# Fitting a nanobody to an antitoxin's loop and helices

The target, a Hyphomicrobiales protein containing an antitoxin Xre/MbcA/ParS toxin-binding domain, poses a mixed chemical problem. A loop carrying glutamates and a histidine lies beside helices bearing small polar and greasy side chains. A binder must cover the greasy patches without stranding the charges.

Target sequence: MFIIPQRTRRHRAEKNQPLTVEESDRAVRLVRVQTLAGDTFDVDKANIWLRRSLAELHGETPLAVAQTETGGRVVETILGKIACGAAA

Starting nanobody: EVQLVESGGGLVQAGGSLRLSCAASGSTGIIVIMRWYRQAPGKQRELVASIRGSGSTNYVDSVKGRFTISRDNAENTLYLQMNSLKPEDTAVYYCWDFRYGGGMDDYWGQGTQVTVSS

Predicted starting complex, target first:
């Protein structure tokens, strides 16, 4: 399951327009982040985690931060630290 | 070396407006989150407004509808438009950002004084 921001999809549906390249790239990135979170946790916990305020993100949520490519890299970095620490 | 420099503070009468700017110098990493905080005399520093790389924003309730956070992506300049100012808005306003560039780091500006007289 992947997450596209509700505002973007509703806006495009109301205008009968397909997603822009930028909107499609964001959707793919969000799926990738969700998949990595699912690999780190189970799927249900991953969805909860993506919406949880994190101290590492200064109170922001992984979902809100991952709306950009660089924000996605930050979220993936955090997931990598969790997975590495869990493996150790 | 990253430096955040605030400007645009000053003395203004209640009901007035000010626009704060925050210019980043030094090119280290890509900004992910930018914020304005403020600290009134004798109080803890508080979040005023936040903007993410996506453009989505958050505000503390006391400034909603009066303050607008924005940024210029090309120059990484952060703004705070402050309208309908009240004496309770008197504080030192700080720019803050959170960046990614091989690591995750945050930086503070030195602050700019905003004083609202009745």
């Amino acid at each position: 399951m992947f997450i596209i921001p509700q505002r973007t999809r509703r806006h495009r549906a109301e205008k009968n327009q397909p997603l822009t390249v930028e909107e499609s790239d964001r959707a793919v990135r969000l799926v990738r982040v969700q998949t990595l979170a699912g690999d780190t946790f189970d799927v249900d916990k991953a969805n909860i985690w993506l919406r949880r305020s994190l101290a590492e993100l200064h109170g922001e949520t992984p979902l809100a931060v991952a709306q950009t490519e660089t924000g996605g890299r930050v979220v993936e970095t955090i997931l990598g630290k969790i997975a590495c620490g869990a493996a150790a | 070396e990253v430096q955040l420099v605030e400007s645009g503070g000053g003395l203004v009468q209640a009901g007035g407006s000010l626009r704060l700017s925050c210019a980043a110098s030094g090119s280290t990493g890509i900004i992910v989150i930018m914020r304005w905080y403020r600290q009134a005399p004798g109080k803890q520093r508080e979040l005023v407004a936040s903007i993410r790389g996506s453009g989505s924003t958050n505000y503390v309730d006391s400034v909603k509808g009066r303050f607008t956070i924005s940024r210029d992506n090309a120059e990484n300049t952060l703004y705070l438009q402050m309208n309908s100012l009240k004496p309770e808005d008197t504080a030192v306003y700080y720019c803050w950002d959170f960046r990614y560039g091989g690591g995750m780091d945050d930086y503070w500006g030195q602050g700019t004084q905003v004083t609202v007289s009745s």

Both chains are numbered sequentially, without an antibody numbering scheme. Every structure and every effect on binding here is computed by a predictive model, not measured. All swaps are in the binder, and each variant is built on and compared with the best design so far.

## The target's H58 and nearby helices

Problem: W96, in CDR3, rests against the target's H58. How does W96→Y fare?

Solution: It underperforms in silico, and the model cannot place the binder reliably. Tryptophan's larger ring may cover the histidine better.

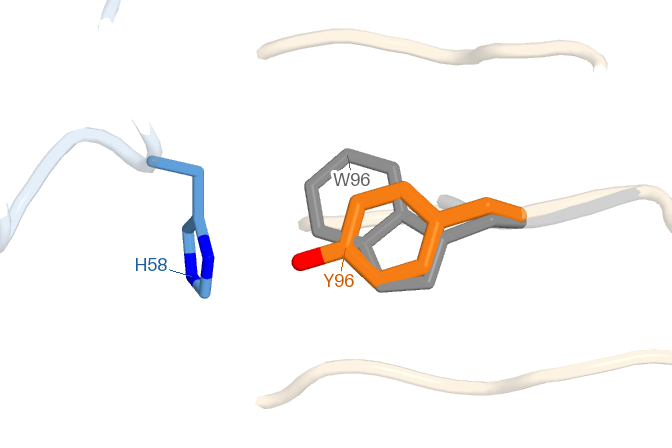
W96→Y near target H58, overlaid on the earlier pose, with the old side chain gray, the new one orange and target residues blue. Here and below, any dashes link polar atoms that lie close in one sampled model; the text follows the consensus of the predictions, so the two can differ.

Problem: I30 in CDR1 meets target T70, while F98 in CDR3 meets target H58 and V74. What follows from I30→L with F98→L?

Solution: The variant ranks lower and has no dependable pose. Both positions stay hydrophobic, so shape may matter, but neither swap can be singled out.

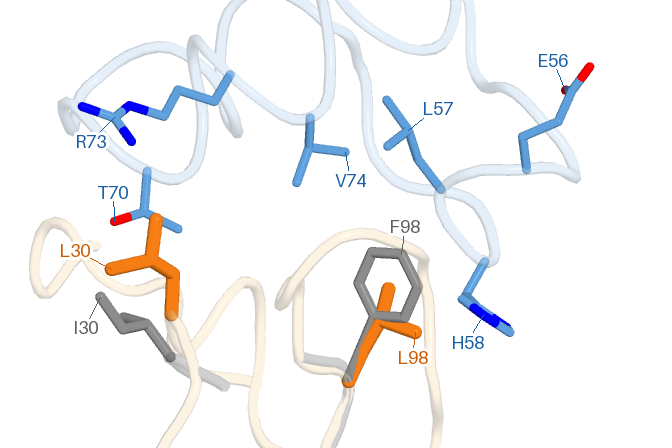
F98→L and I30→L, overlaid on the earlier pose, near target H58, T70 and V74.

Problem: G53 in CDR2 just grazes target T68. What does G53→V do?

Solution: The design ranks lower, with its placement uncertain. Valine may crowd the helix or restrict a turn that needs glycine's flexibility.

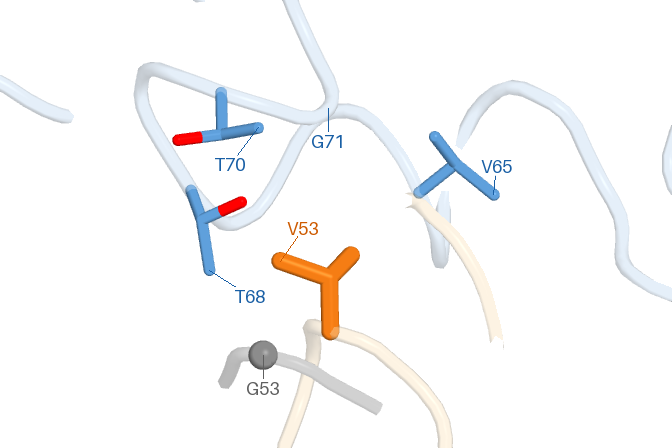
G53→V near target V65, T68, T70 and G71.

Problem: I33 in CDR1 contacts target E60. In CDR3, F98 contacts target H58 and V74, M104 meets V74 and I78, and D106 meets H58. How do I33→L, F98→T, M104→F and D106→E fare together?

Solution: They underperform in silico, yielding no trustworthy pose. Reshaping so much of the surface at once leaves the cause unclear.

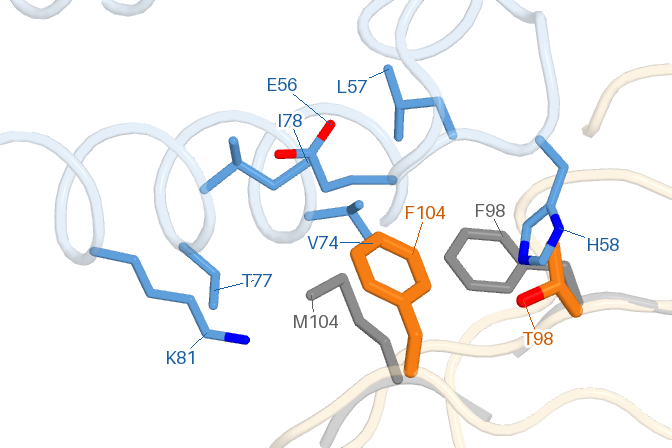
M104→F and F98→T, overlaid on the earlier pose, near target H58, V74 and I78.

Problem: Y100 in CDR3 lies against target T70, R73 and V74 and hydrogen-bonds to T77. What happens with Y100→H?

Solution: This variant ranks lower and cannot be positioned with confidence. The smaller, more polar ring probably covers the helix less well.

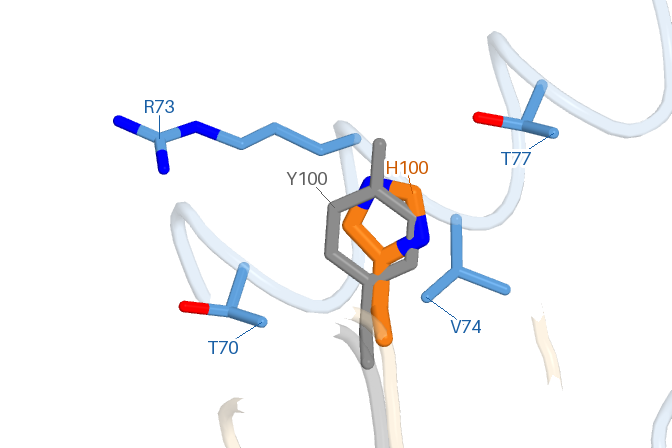
Y100→H beside target T70, R73, V74 and T77.

## The target's E60 and the surrounding surface

Problem: S50 in CDR2 hydrogen-bonds to target E60. What is the effect of S50→G?

Solution: It outperforms in silico and becomes the best design so far. G50 makes no consistent contact with the target, so the contacts do not explain the gain.

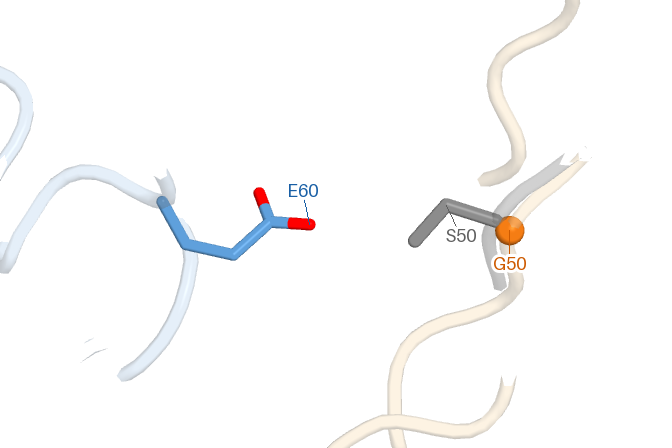
S50→G beside target E60.

Problem: R52 in CDR2 lies against target E60 and A64, forming a salt bridge with E60, while Y100 sits on the helix. What about R52→Y with Y100→V?

Solution: The pair ranks far lower, without a reliable pose. Losing a charge pair and a broad ring could each be costly, but the variant does not separate them.

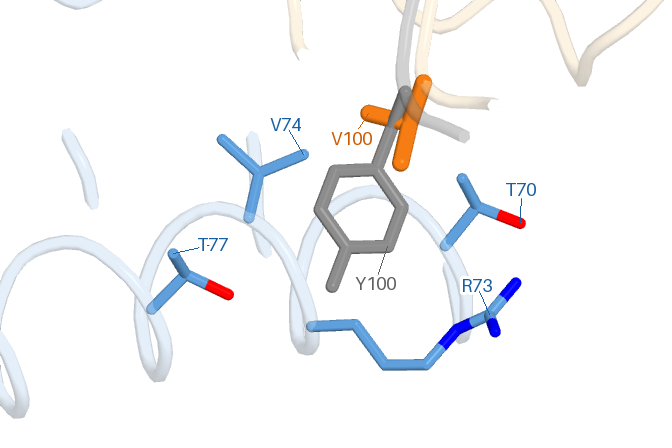
Y100→V near target T70, R73, V74 and T77.

Problem: R35 in CDR1 touches target H58, hydrogen-bonds to its backbone and forms a salt bridge with E60. S54 in CDR2 brushes target Q67 and T68, and F98 and Y100 share target V74. How do R35→P, S54→A, F98→G and Y100→L fare?

Solution: They underperform by a wide margin, and no convincing pose emerges. Proline removes arginine's polar contacts and may distort the strand, though it is only one suspect.

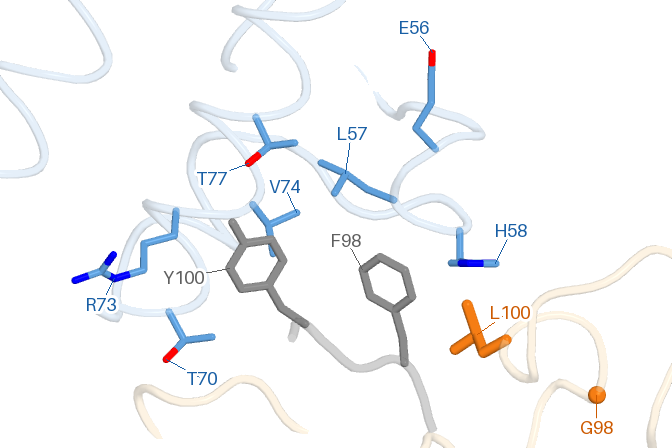
Y100→L and F98→G, overlaid on the earlier pose, near target H58, T70, V74 and T77.

Problem: I33 meets target E60, M104 meets target V74 and I78, and CDR2's G50 and T57 have no regular partner. What comes of I33→L, G50→S, T57→I and M104→V?

Solution: The variant ranks far lower, its placement unresolved. It undoes the helpful swap at position 50, but the other changes may contribute too.

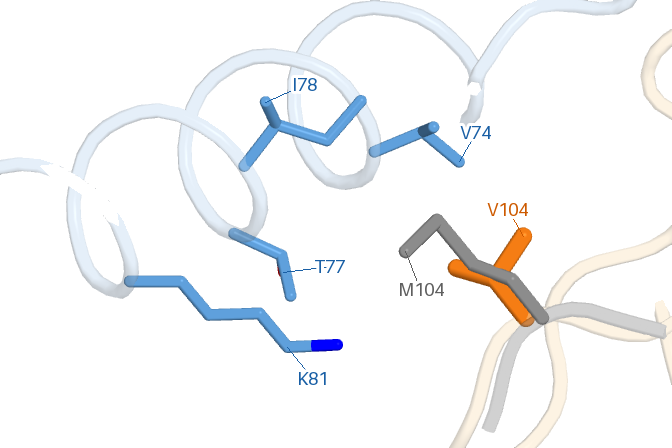
M104→V near target V74, T77, I78 and K81.

## CDR3 between the target's loop and helix

Problem: F98 spans target H58 and V74, while D105, also in CDR3, makes no lasting contact. What do F98→G and D105→E do?

Solution: This variant ranks higher, and both swaps are carried forward. The binder shifts: G98 only skims target H58, and E105 forms a backbone hydrogen bond with it. The binder's I30 gains target V74, and its V32 gains L57 and H58. R35 stops packing against H58, and Y100 leaves target T70 and R73, now meeting E56, V74, I78 and K81. Removing the ring may allow this seating, although neither swap is tested alone.

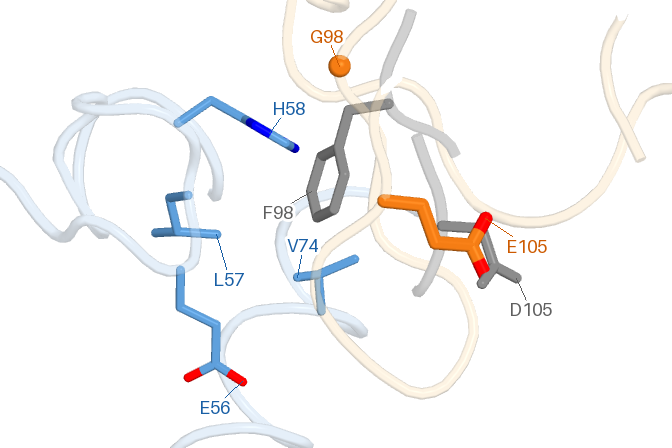
F98→G and D105→E near target E56, L57, H58 and V74.

Problem: D106 now only brushes target H58. How does D106→E compare?

Solution: It ranks about level and is not kept. E106 touches the histidine just as lightly, suggesting that acid length matters little here.

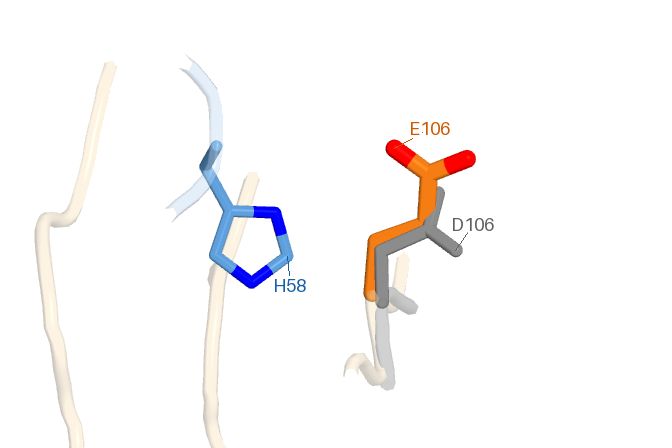
D106→E beside target H58.

Problem: I30 contacts target T70 and V74. Y100 rests on target E56, V74 and I78 and hydrogen-bonds to K81, E105 has its backbone bond with target H58, and D106 grazes H58. What follows from I30→T, Y100→W, E105→L and D106→T?

Solution: The set underperforms in silico. The pose moves, with T30 keeping only target T70 and W100 lying on T70, V74 and T77. L105 loses its contact, and V32 leaves target L57, H58 and E60. T106 and R35 now rest on target H58, R52 on A64 and S54 on Q67, but these gains apparently do not compensate. No single swap can be blamed.

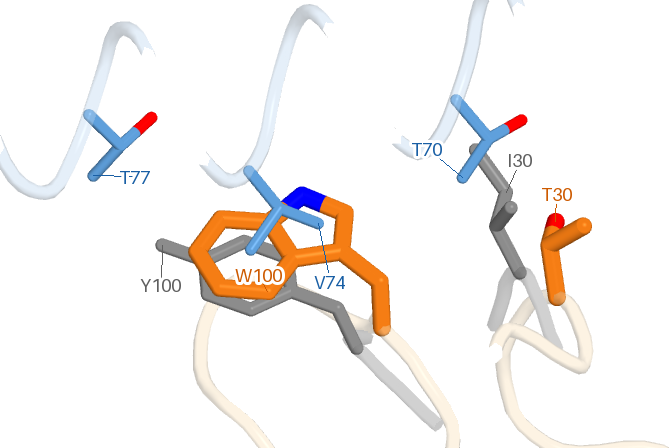
Y100→W and I30→T near target T70, V74 and T77, with the old binder overlaid on the new pose.

Problem: Y100 reaches from target E56 across V74 and I78 to K81. What does Y100→R do?

Solution: It ranks far lower, with no credible pose. Arginine could in principle pair with E56, but it probably suits the greasy patch poorly and may repel K81.

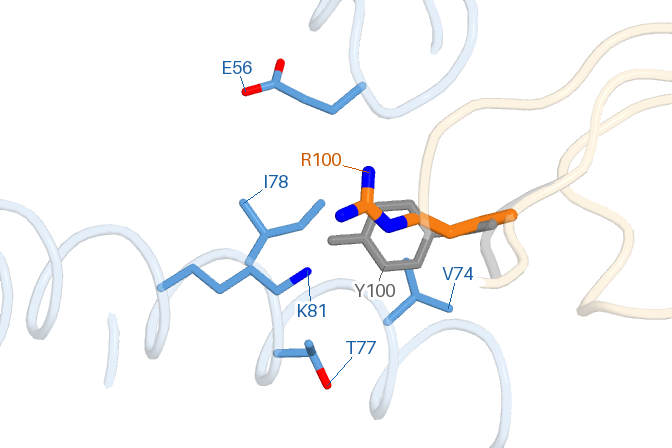
Y100→R among target E56, V74, T77, I78 and K81.

Problem: In the current pose, M104 lies against target E56 and H58. How does M104→A fare?

Solution: Alanine outperforms methionine in silico and is kept. A104 touches only target E56, and Y100 loses its own contact with that residue. Since contacts shrink, the gain may reflect less crowding against the loop.

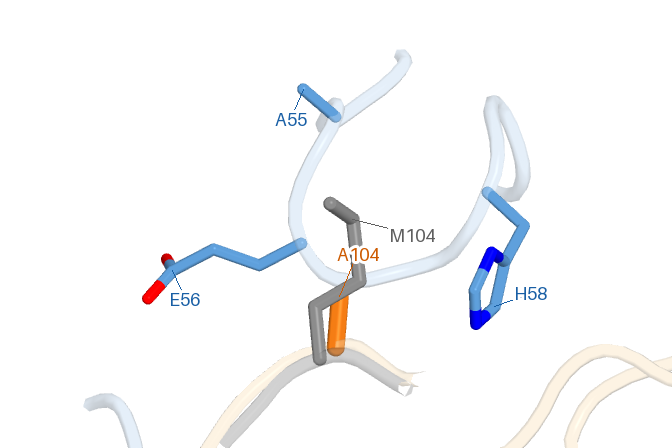
M104→A beside target A55, E56 and H58.

Problem: I30 meets target T70 and V74, and G50 has no steady partner. Y100 covers target V74 and I78 while bonding to K81, and D106 skims target H58. What about I30→V, G50→S, Y100→W and D106→E?

Solution: The combination ranks higher and becomes the best design so far. V30 and E106 retain their predecessors' contacts, and S50 finds no regular partner. W100 covers target E56, V74, T77 and I78 and hydrogen-bonds to E56. Its broad ring and NH donor plausibly suit this mixed surface, but the swap is not isolated, and it also appeared in a lower-ranking variant.

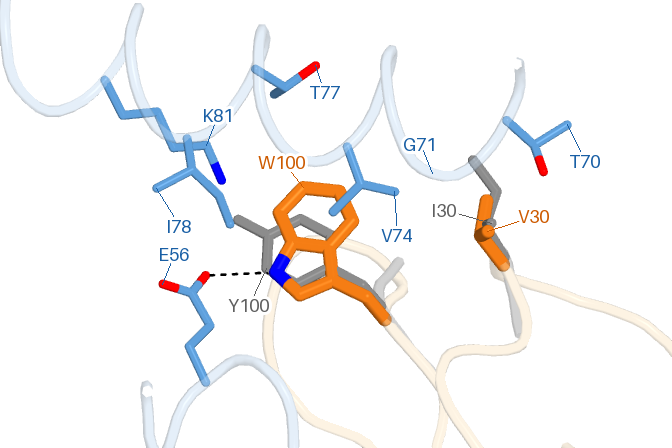
Y100→W and I30→V near target E56, T70, V74, T77 and I78.

Problem: I33 rests on target E60, and A104 on target E56. What happens with I33→S and A104→L?

Solution: The variant underperforms heavily in silico. S33 scarcely reaches E60, while L104 adds target H58 and W100 adds target K81. Lost cover at position 33, renewed bulk at 104, or both may outweigh the added contacts.

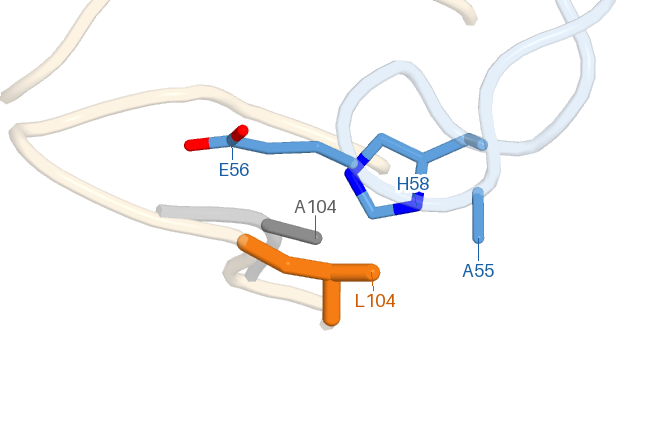
A104→L beside target A55, E56 and H58.

## The whole interface

The best design overall carries I30→V, F98→G, Y100→W, M104→A, D105→E and D106→E, with position 50 back to serine. It ranks far higher than the start, and its interface is predicted with confidence.

Final nanobody: EVQLVESGGGLVQAGGSLRLSCAASGSTGVIVIMRWYRQAPGKQRELVASIRGSGSTNYVDSVKGRFTISRDNAENTLYLQMNSLKPEDTAVYYCWDGRWGGGAEEYWGQGTQVTVSS

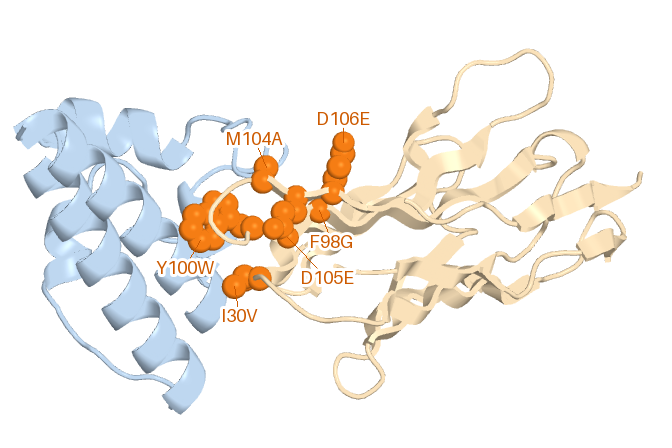
The final complex, with the target pale blue, the binder pale orange and side chains that differ from the start as orange spheres.

## What this target wants

The predictions favor surrounding the target's H58 with the binder's W96 and V32, plus backbone-mediated hydrogen bonds from R35, R99 and E105. At target E60, they favor a salt bridge from R52 and hydrophobic cover from V32 and I33, though these positions are never varied alone.

On the helix, they favor a branched hydrophobic residue at binder position 30 against target T70 and V74. Position 100 suits a large aromatic, with tryptophan spanning target E56, V74, T77 and I78, while the binder's G102 makes a backbone hydrogen bond with target K81. In the final pose, small residues suit binder positions 98 and 104, and either acid appears acceptable at 106.

The clearest swaps to avoid are tyrosine at 96, valine at 53, and histidine or arginine at 100, each of which lowers predicted binding on its own. Serine at 33 combined with leucine at 104 is also strongly disfavored, despite the contacts it adds.